Researcher: The target is a bacterial KTSC domain-containing protein: MIVKFKGNSLGYSDLSEDQLYCVIGIEADHFRLLNDSGKPYLYPPEGFDIVDPREPEDWINQFGENGERYSYPGPLNQVGFFEDFFDRKHQQVSMFWRIVNRNLSKAA

The starting binder is a nanobody, numbered sequentially along its chain: QVQLVESGGGLVRTGGSLRLSCAASGSLSSLFLMKWYRQAPGLQREWIATIINKYYGLYASSVEGRFTGSRENEETVYLYLNNLEPEDTAVYYCEVVDVETDEDYWGQGTQVTVSS

In silico complex, binder last:
Amino acid sequence: MIVKFKGNSLGYSDLSEDQLYCVIGIEADHFRLLNDSGKPYLYPPEGFDIVDPREPEDWINQFGENGERYSYPGPLNQVGFFEDFFDRKHQQVSMFWRIVNRNLSKAA
Amino acid sequence: QVQLVESGGGLVRTGGSLRLSCAASGSLSSLFLMKWYRQAPGLQREWIATIINKYYGLYASSVEGRFTGSRENEETVYLYLNNLEPEDTAVYYCEVVDVETDEDYWGQGTQVTVSS
């Protein structure tokens, strides 16, 4: 899935207007993507136009109690994974970059 | 310890091209991100590119379509500067971020000067 950022009226200084971003997962209906600093932050989907709606085949879809969507490659879809990633736990950091680098290479 | 060596800057005419390189020497024990910045005299440092891997990079709108990053191996990143304009005159810096330690390293910069 490839999205285009509409512009800085939404106040995201780490995103560039009209830049294409590869969505690496969905969490509570928000897009997880690598920002201009290379950080995998969450952004609300309303800030983007979807350029390519095709989703990676390795995503596993889950839904919360209110129907909110969660979609990641299986190893990234574990509870607390991104909390551990941002706490710089070695296992989660290594797993994240291994999977994401592989998937970004396929998107080329 | 990691040492960064930038090269490829110089004087070119408007419409010319340059290839900047940033080589990490020393021991990188993990994956890293490579970013490019530039700073013209009297201006703030501007982010221009983040090179994730061989196939994927992010570019500032000011350079999109003219500058292209290439990561040929795990130690060297290139930035191809095409269709250069006088406004591209700046010192260009690379930054390497070790994604496992969140440590970052900076090069000393390479001067690019674009003449009319």

Modeller: All the structures and binding outcomes here are computed predictions, not measurements.

Researcher: Is the binder variant L31I/Y56N a stronger binder than the starting design, our baseline?

Modeller: No, it is predicted to be far weaker. In the baseline, binder L31 rests against target W97, while binder Y56 hydrogen-bonds to the backbone of target C22 and lies against C22 and L104. The variant has no reliable placement on the target. Asparagine may be too short to do the tyrosine's two jobs, but L31I could also contribute.

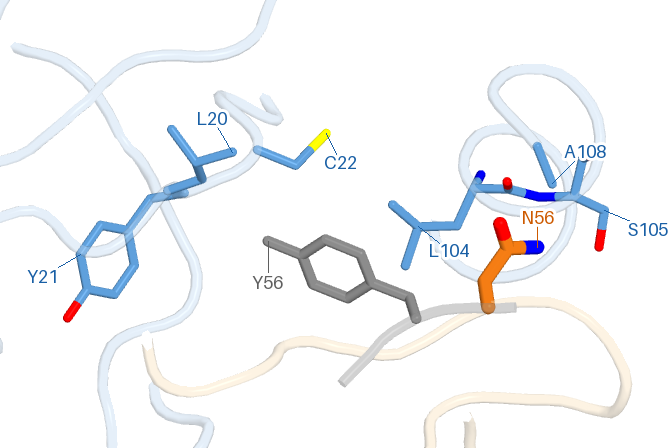
Binder change Y56N, with the old side chain gray, the new one orange, and target residues including C22 and L104 blue. Each close-up shows one of several predicted models, with close polar atoms joined by dashes; some don't hold up in repeat predictions, and the text doesn't count them.

Researcher: Is Y55F/Y56D a gain-of-affinity pair?

Modeller: No, predicted affinity falls sharply, and the binding geometry becomes uncertain. Binder Y55 normally lies against target S105 and A108. Phenylalanine keeps that ring, whereas Y56D puts a short, charged group where a ring meets target C22 and L104. That makes Y56D the likelier cause, though the pair cannot prove it.

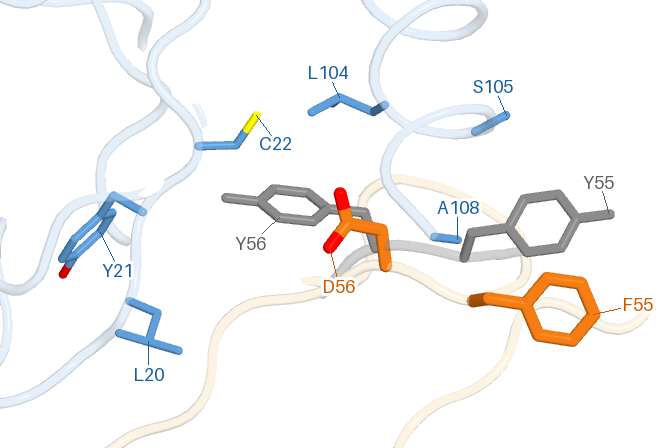
Y55F/Y56D overlaid on the baseline pose, near target C22, L104, S105 and A108.

Researcher: Which better describes L33G/N53S, stronger or weaker than the baseline?

Modeller: Much weaker in the prediction, with no dependable bound structure. Glycine removes the binder side chain that meets target G38 and W97, and serine shortens the one that hydrogen-bonds to the backbone of target N101. Either loss could matter, as could the flexibility glycine adds.

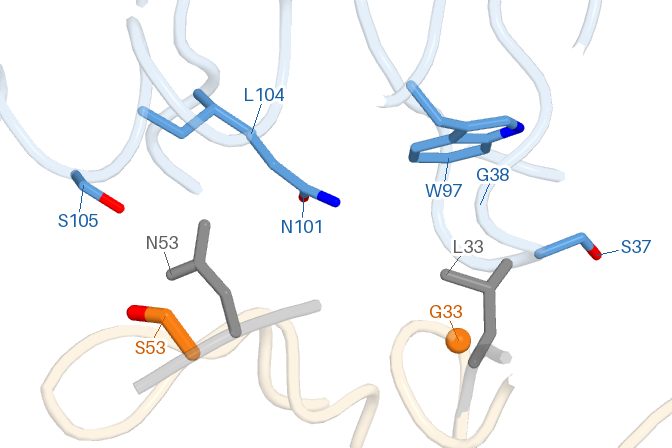
L33G/N53S overlaid on the baseline pose, near target G38, W97 and N101.

Researcher: Would you classify Y55P as affinity-enhancing, affinity-reducing or neutral?

Modeller: Strongly affinity-reducing, as modelled, and no clear docking emerges. Proline removes the binder ring lying against target S105 and A108. It also restricts the backbone and lacks an amide hydrogen, so it may distort the CDR2 loop that carries the neighboring Y56.

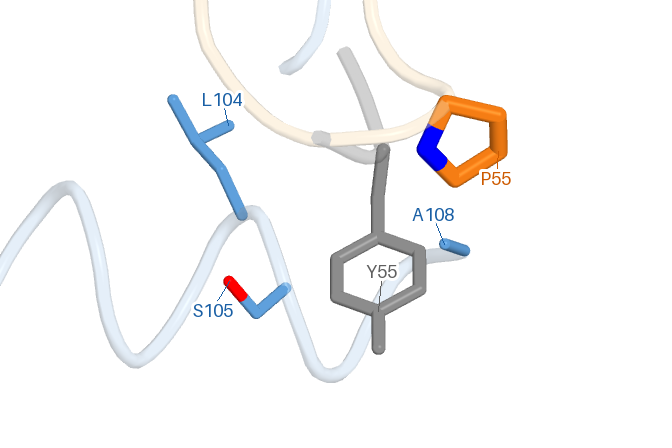
Y55P overlaid on the baseline pose, near target L104, S105 and A108.

Researcher: Does L31N/E100L weaken or strengthen the association?

Modeller: It is predicted to strengthen it, and this variant becomes the baseline. At binder position 100, a hydrogen bond to target H90 gives way to leucine packing against H90 and V93, a reasonable match for that partly nonpolar helix surface. Meanwhile, binder N31 only grazes target W97, where leucine made fuller contact, and binder N53 loses its bond to the target N101 backbone. Neither change can be credited alone.

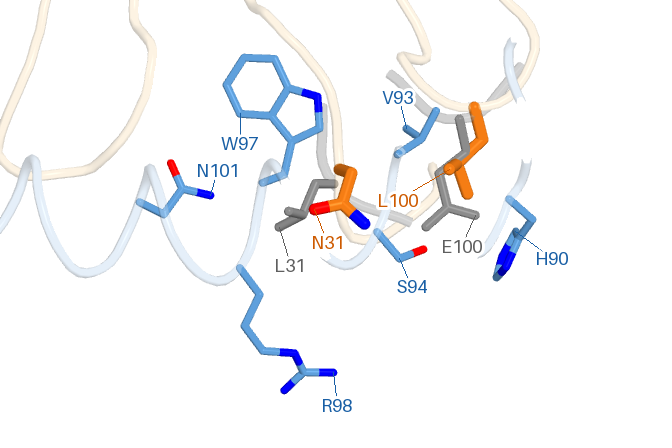
L31N/E100L with target H90, V93, W97 and N101.

Researcher: Is the V99A variant a stronger binder?

Modeller: No, it is expected to be weaker. Binder residue 99 contacts target W97 as either valine or alanine, although alanine offers less nonpolar surface. Elsewhere, a baseline hydrogen bond from the binder Y59 backbone to target Q19 disappears, so the cost may not be purely local.

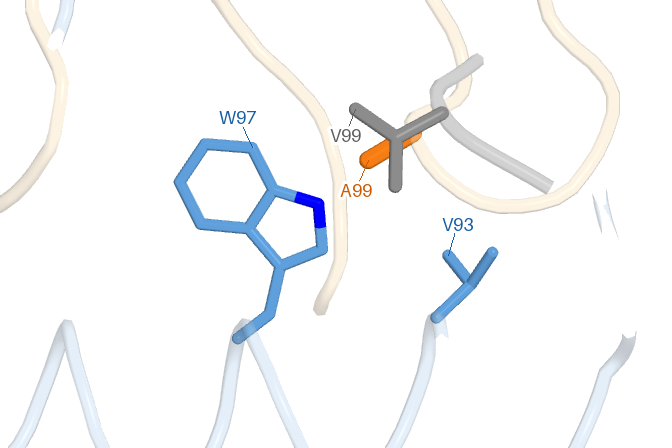
V99A with target V93 and W97.

Researcher: Is S30E a gain-of-affinity change?

Modeller: No, computed affinity is about the same, so the baseline stays. Binder S30 has no consistent contact with the target, and the longer glutamate merely brushes target N101. The position seems too peripheral for this change to matter.

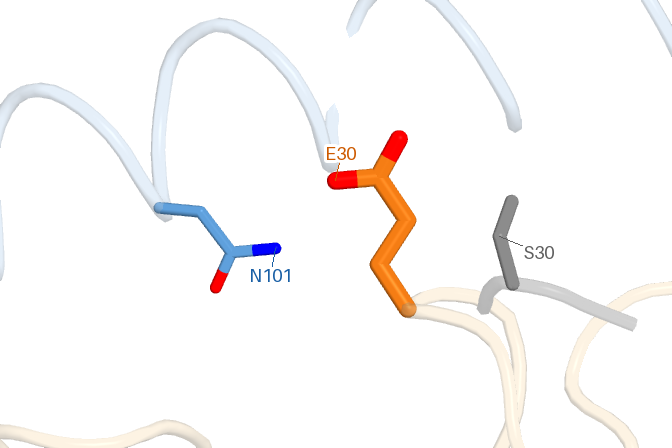
S30E with target N101.

Researcher: Is T50L better described as a stronger binder or a weaker one?

Modeller: A weaker one, by prediction. Binder T50 hydrogen-bonds to the backbone of target D36. Leucine has no hydroxyl and only skims target N35 through G38. Binder N53 gains hydrogen bonds to target N101 and S105, but binder L58 and Y59 lose their contacts with target Q19. A small polar side chain appears to suit this stretch of target backbone better.

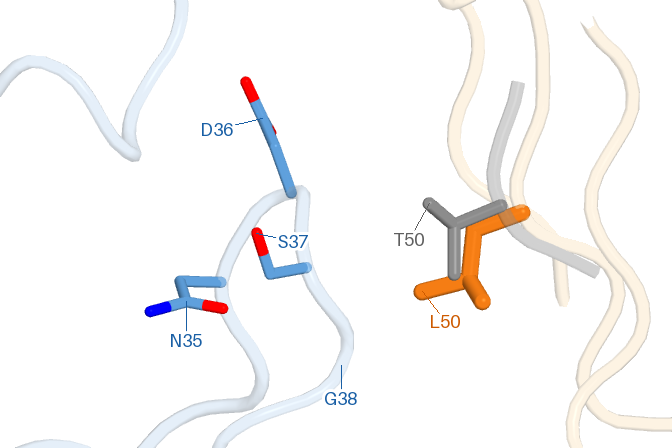
T50L with target N35, D36, S37 and G38.

Researcher: How would you classify V97T/V99A: enhancing, reducing or neutral?

Modeller: Neutral for predicted affinity, and it is not carried forward. Binder A99 still meets target W97, and binder T97 lightly touches target K39, where valine had no lasting contact. Since V99A alone is unfavorable, V97T seems to compensate, but such a faint contact hardly explains how.

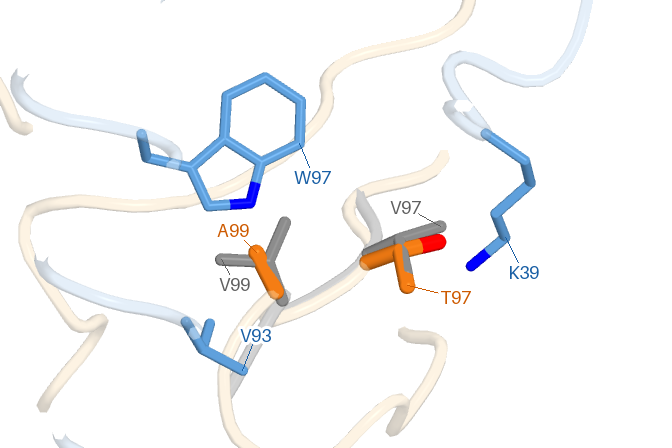
V97T/V99A with target K39, V93 and W97.

Researcher: Does Y59N/V99I strengthen or weaken the association?

Modeller: It weakens the modelled association. Binder residue 59 keeps its hydrogen bond to target Q19, which uses the binder's backbone and so needs no particular side chain. Binder I99 sits against target W97 as valine does. These contacts do not explain the decline.

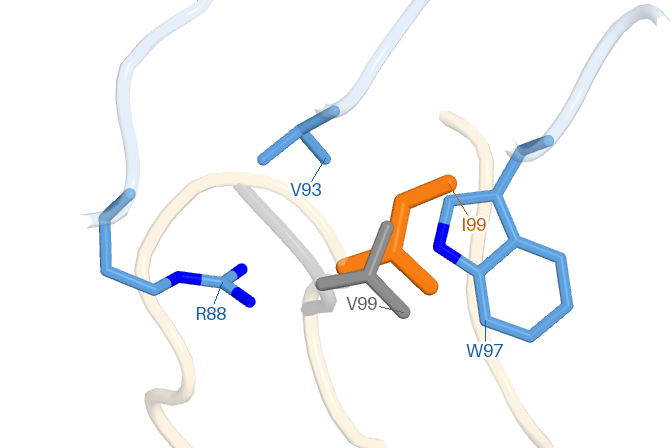
V99I with target R88, V93 and W97.

Researcher: Does Y56N/D102E make a stronger binder?

Modeller: No, a far weaker one is predicted, without a trustworthy bound arrangement. Binder D102 forms a salt bridge with target K39 and leans against R88, and glutamate keeps the charge with a longer reach. Y56N again removes the ring beside target C22 and L104, which looks more disruptive, although D102E cannot be ruled out.

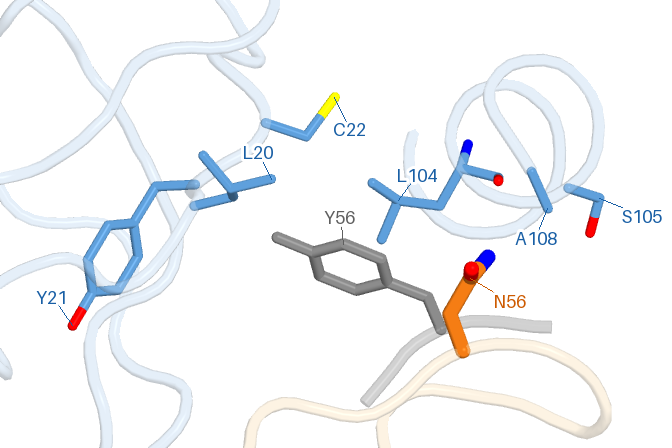
Y56N overlaid on the baseline pose, near target Y21, C22 and L104.

Researcher: Does L33Y/T50K bring a gain in affinity?

Modeller: No, it greatly reduces predicted affinity, and the binder's placement is unresolved. In the baseline, binder L33 fits against target G38 and W97, and binder T50 bonds to the target D36 backbone. Both replacements are larger, so crowding around the target's D36 loop is a plausible cause.

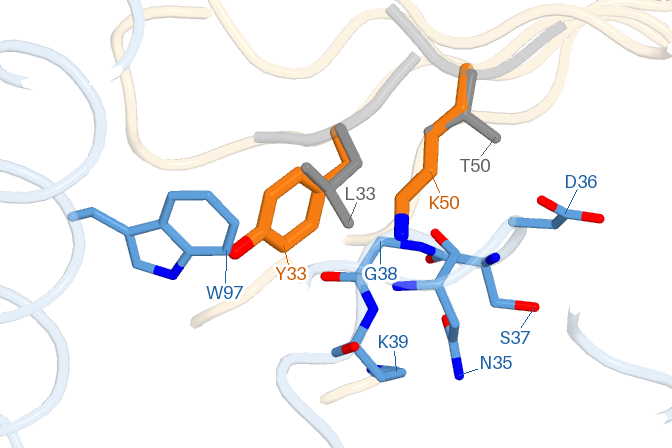
L33Y/T50K overlaid on the baseline pose, near target D36, G38 and W97.

Researcher: Which describes N31F/L33I, a stronger binder or a weaker one?

Modeller: A much stronger one in the prediction, and it becomes the baseline. Where binder N31 scarcely reaches target W97, phenylalanine lies against both W97 and N101. At binder position 33, isoleucine keeps the contact with target W97 but gives up G38. A broad aromatic face beside the tryptophan is an appealing explanation, though the two changes are not separated.

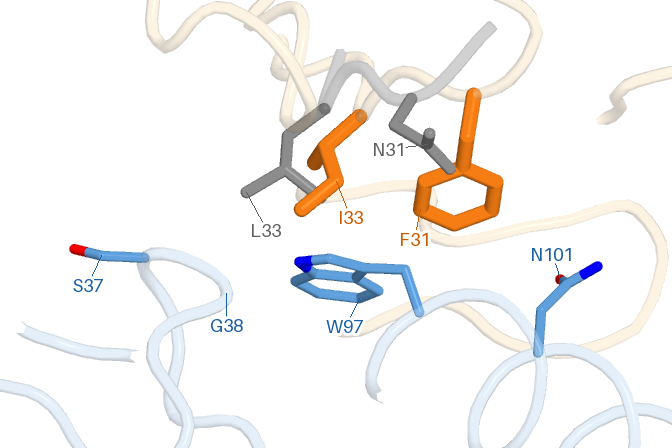
N31F/L33I with target G38, W97 and N101.

Researcher: Is Y56N/Y59Q affinity-enhancing, affinity-reducing or neutral?

Modeller: Severely affinity-reducing, as computed, with no convincing complex. Glutamine could in principle keep the backbone bond from binder position 59 to target Q19. Asparagine at binder position 56 is unlikely to reproduce tyrosine's contacts with target C22 and L104. Its recurrence in poor variants points to Y56 as important, though it always has a partner change.

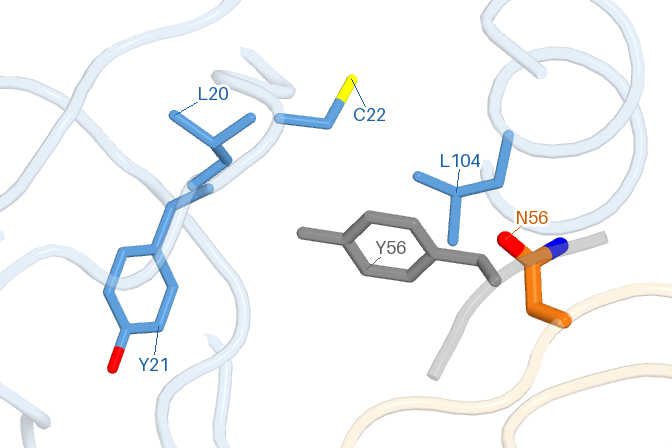
Y56N overlaid on the baseline pose, near target L20, Y21, C22 and L104.

Researcher: Does Y55L/L58D weaken or strengthen binding?

Modeller: It is expected to weaken it greatly, and no bound position is well defined. The binder loses its ring against target S105 and A108, and the leucine against target Q19 and Y21 becomes a charged aspartate. Burying a carboxylate without a partner is generally costly, but either change could be responsible.

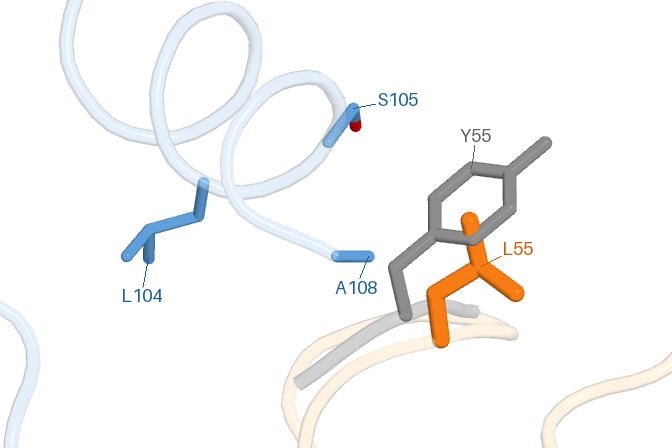
Y55L overlaid on the baseline pose, near target L104, S105 and A108.

Researcher: Is the G57I variant a stronger binder?

Modeller: Yes, it is predicted to be stronger, and it becomes the baseline. Binder G57 has no persistent target contact, and isoleucine only grazes target Q19. Elsewhere, binder S61 gains a hydrogen bond to the target E17 backbone, while binder W47 loses one to the target D36 backbone. The benefit may be indirect, with a branched residue restricting a loop that glycine leaves flexible.

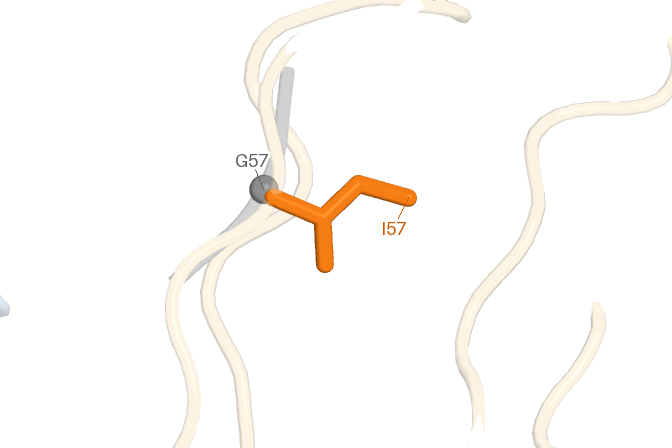
G57I, with no target residue near enough to be drawn.

Researcher: Is D102S a gain-of-affinity change?

Modeller: No, predicted affinity is essentially unchanged, so D102 stays. The binder's aspartate forms salt bridges with target K39 and R88, whereas serine hydrogen-bonds to R88 and still rests against it. Salt bridges can add little once the cost of shedding water is paid, which may be why a neutral polar group suffices.

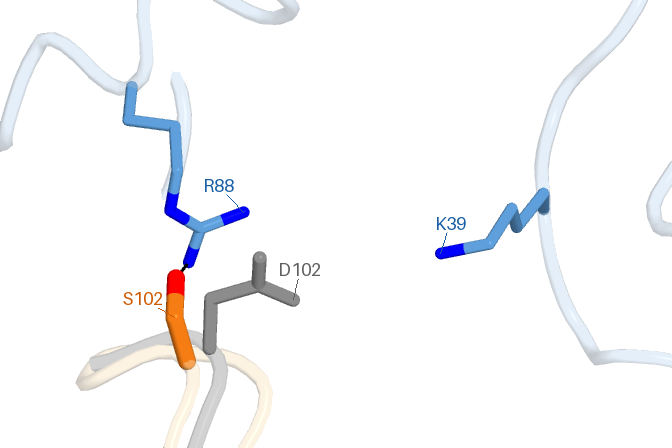
D102S with target K39 and R88.

Researcher: Is V97T/L100E stronger or weaker than the baseline?

Modeller: Neither; it is modelled to bind about equally, and the baseline stands. Binder position 97 has no steady target contact either way. Binder position 100 trades packing against target V93 and S94 for a hydrogen bond to H90, and binder W47 regains its bond to the target D36 backbone. Both chemistries seem workable at 100, a reason for caution in crediting the earlier gain to E100L alone.

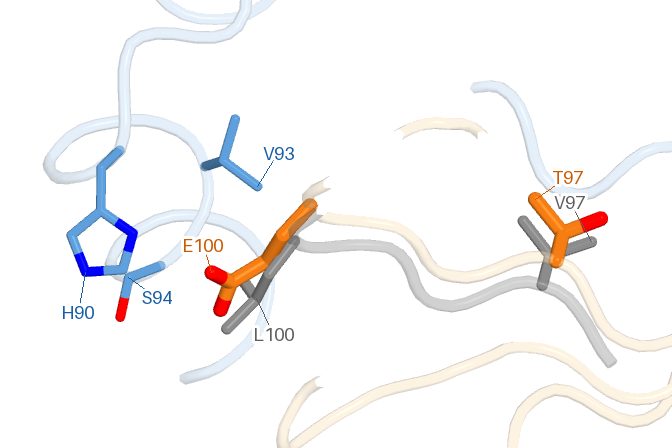
V97T/L100E with target H90, V93 and S94.

Researcher: Which design is best overall?

Modeller: The one carrying L31F/L33I/G57I/E100L relative to the start. It is predicted to bind far better than the starting design, with a confidently modelled interface.

Its sequence is: QVQLVESGGGLVRTGGSLRLSCAASGSLSSFFIMKWYRQAPGLQREWIATIINKYYILYASSVEGRFTGSRENEETVYLYLNNLEPEDTAVYYCEVVDVLTDEDYWGQGTQVTVSS

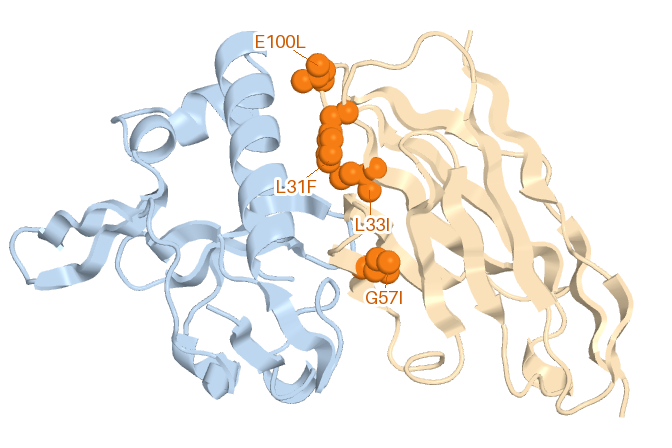
The whole final complex, with the target pale blue, the binder pale orange and the side chains that differ from the start as orange spheres.

Researcher: What does this target want from a binder?

Modeller: The predictions favor nonpolar cover for target W97, supplied by binder F31, I33 and V99, with L100 nearby against target V93 and S94. They also favor keeping the CDR2 tyrosines. Binder Y55 lies along target S105 and A108, while binder Y56 combines a bond to the target C22 backbone with packing against C22, L34 and L104. Binder I52 and L58 extend that surface to target L34, Q19 and Y21, and isoleucine is preferred over glycine at binder position 57, perhaps for loop shape.

The backbone of target D36 and S37 is served by hydrogen bonds from binder T50 and K35, and target N101 by binder N53. There is more freedom at binder position 102, where aspartate and serine fare alike, and apparently at 100.

The predictions argue against proline at binder position 55, leucine at 50 and alanine alone at 99. With less certainty, because the evidence comes from paired changes, they also disfavor short polar residues at 56, aspartate at 58, lysine at 50, and glycine or tyrosine at 33.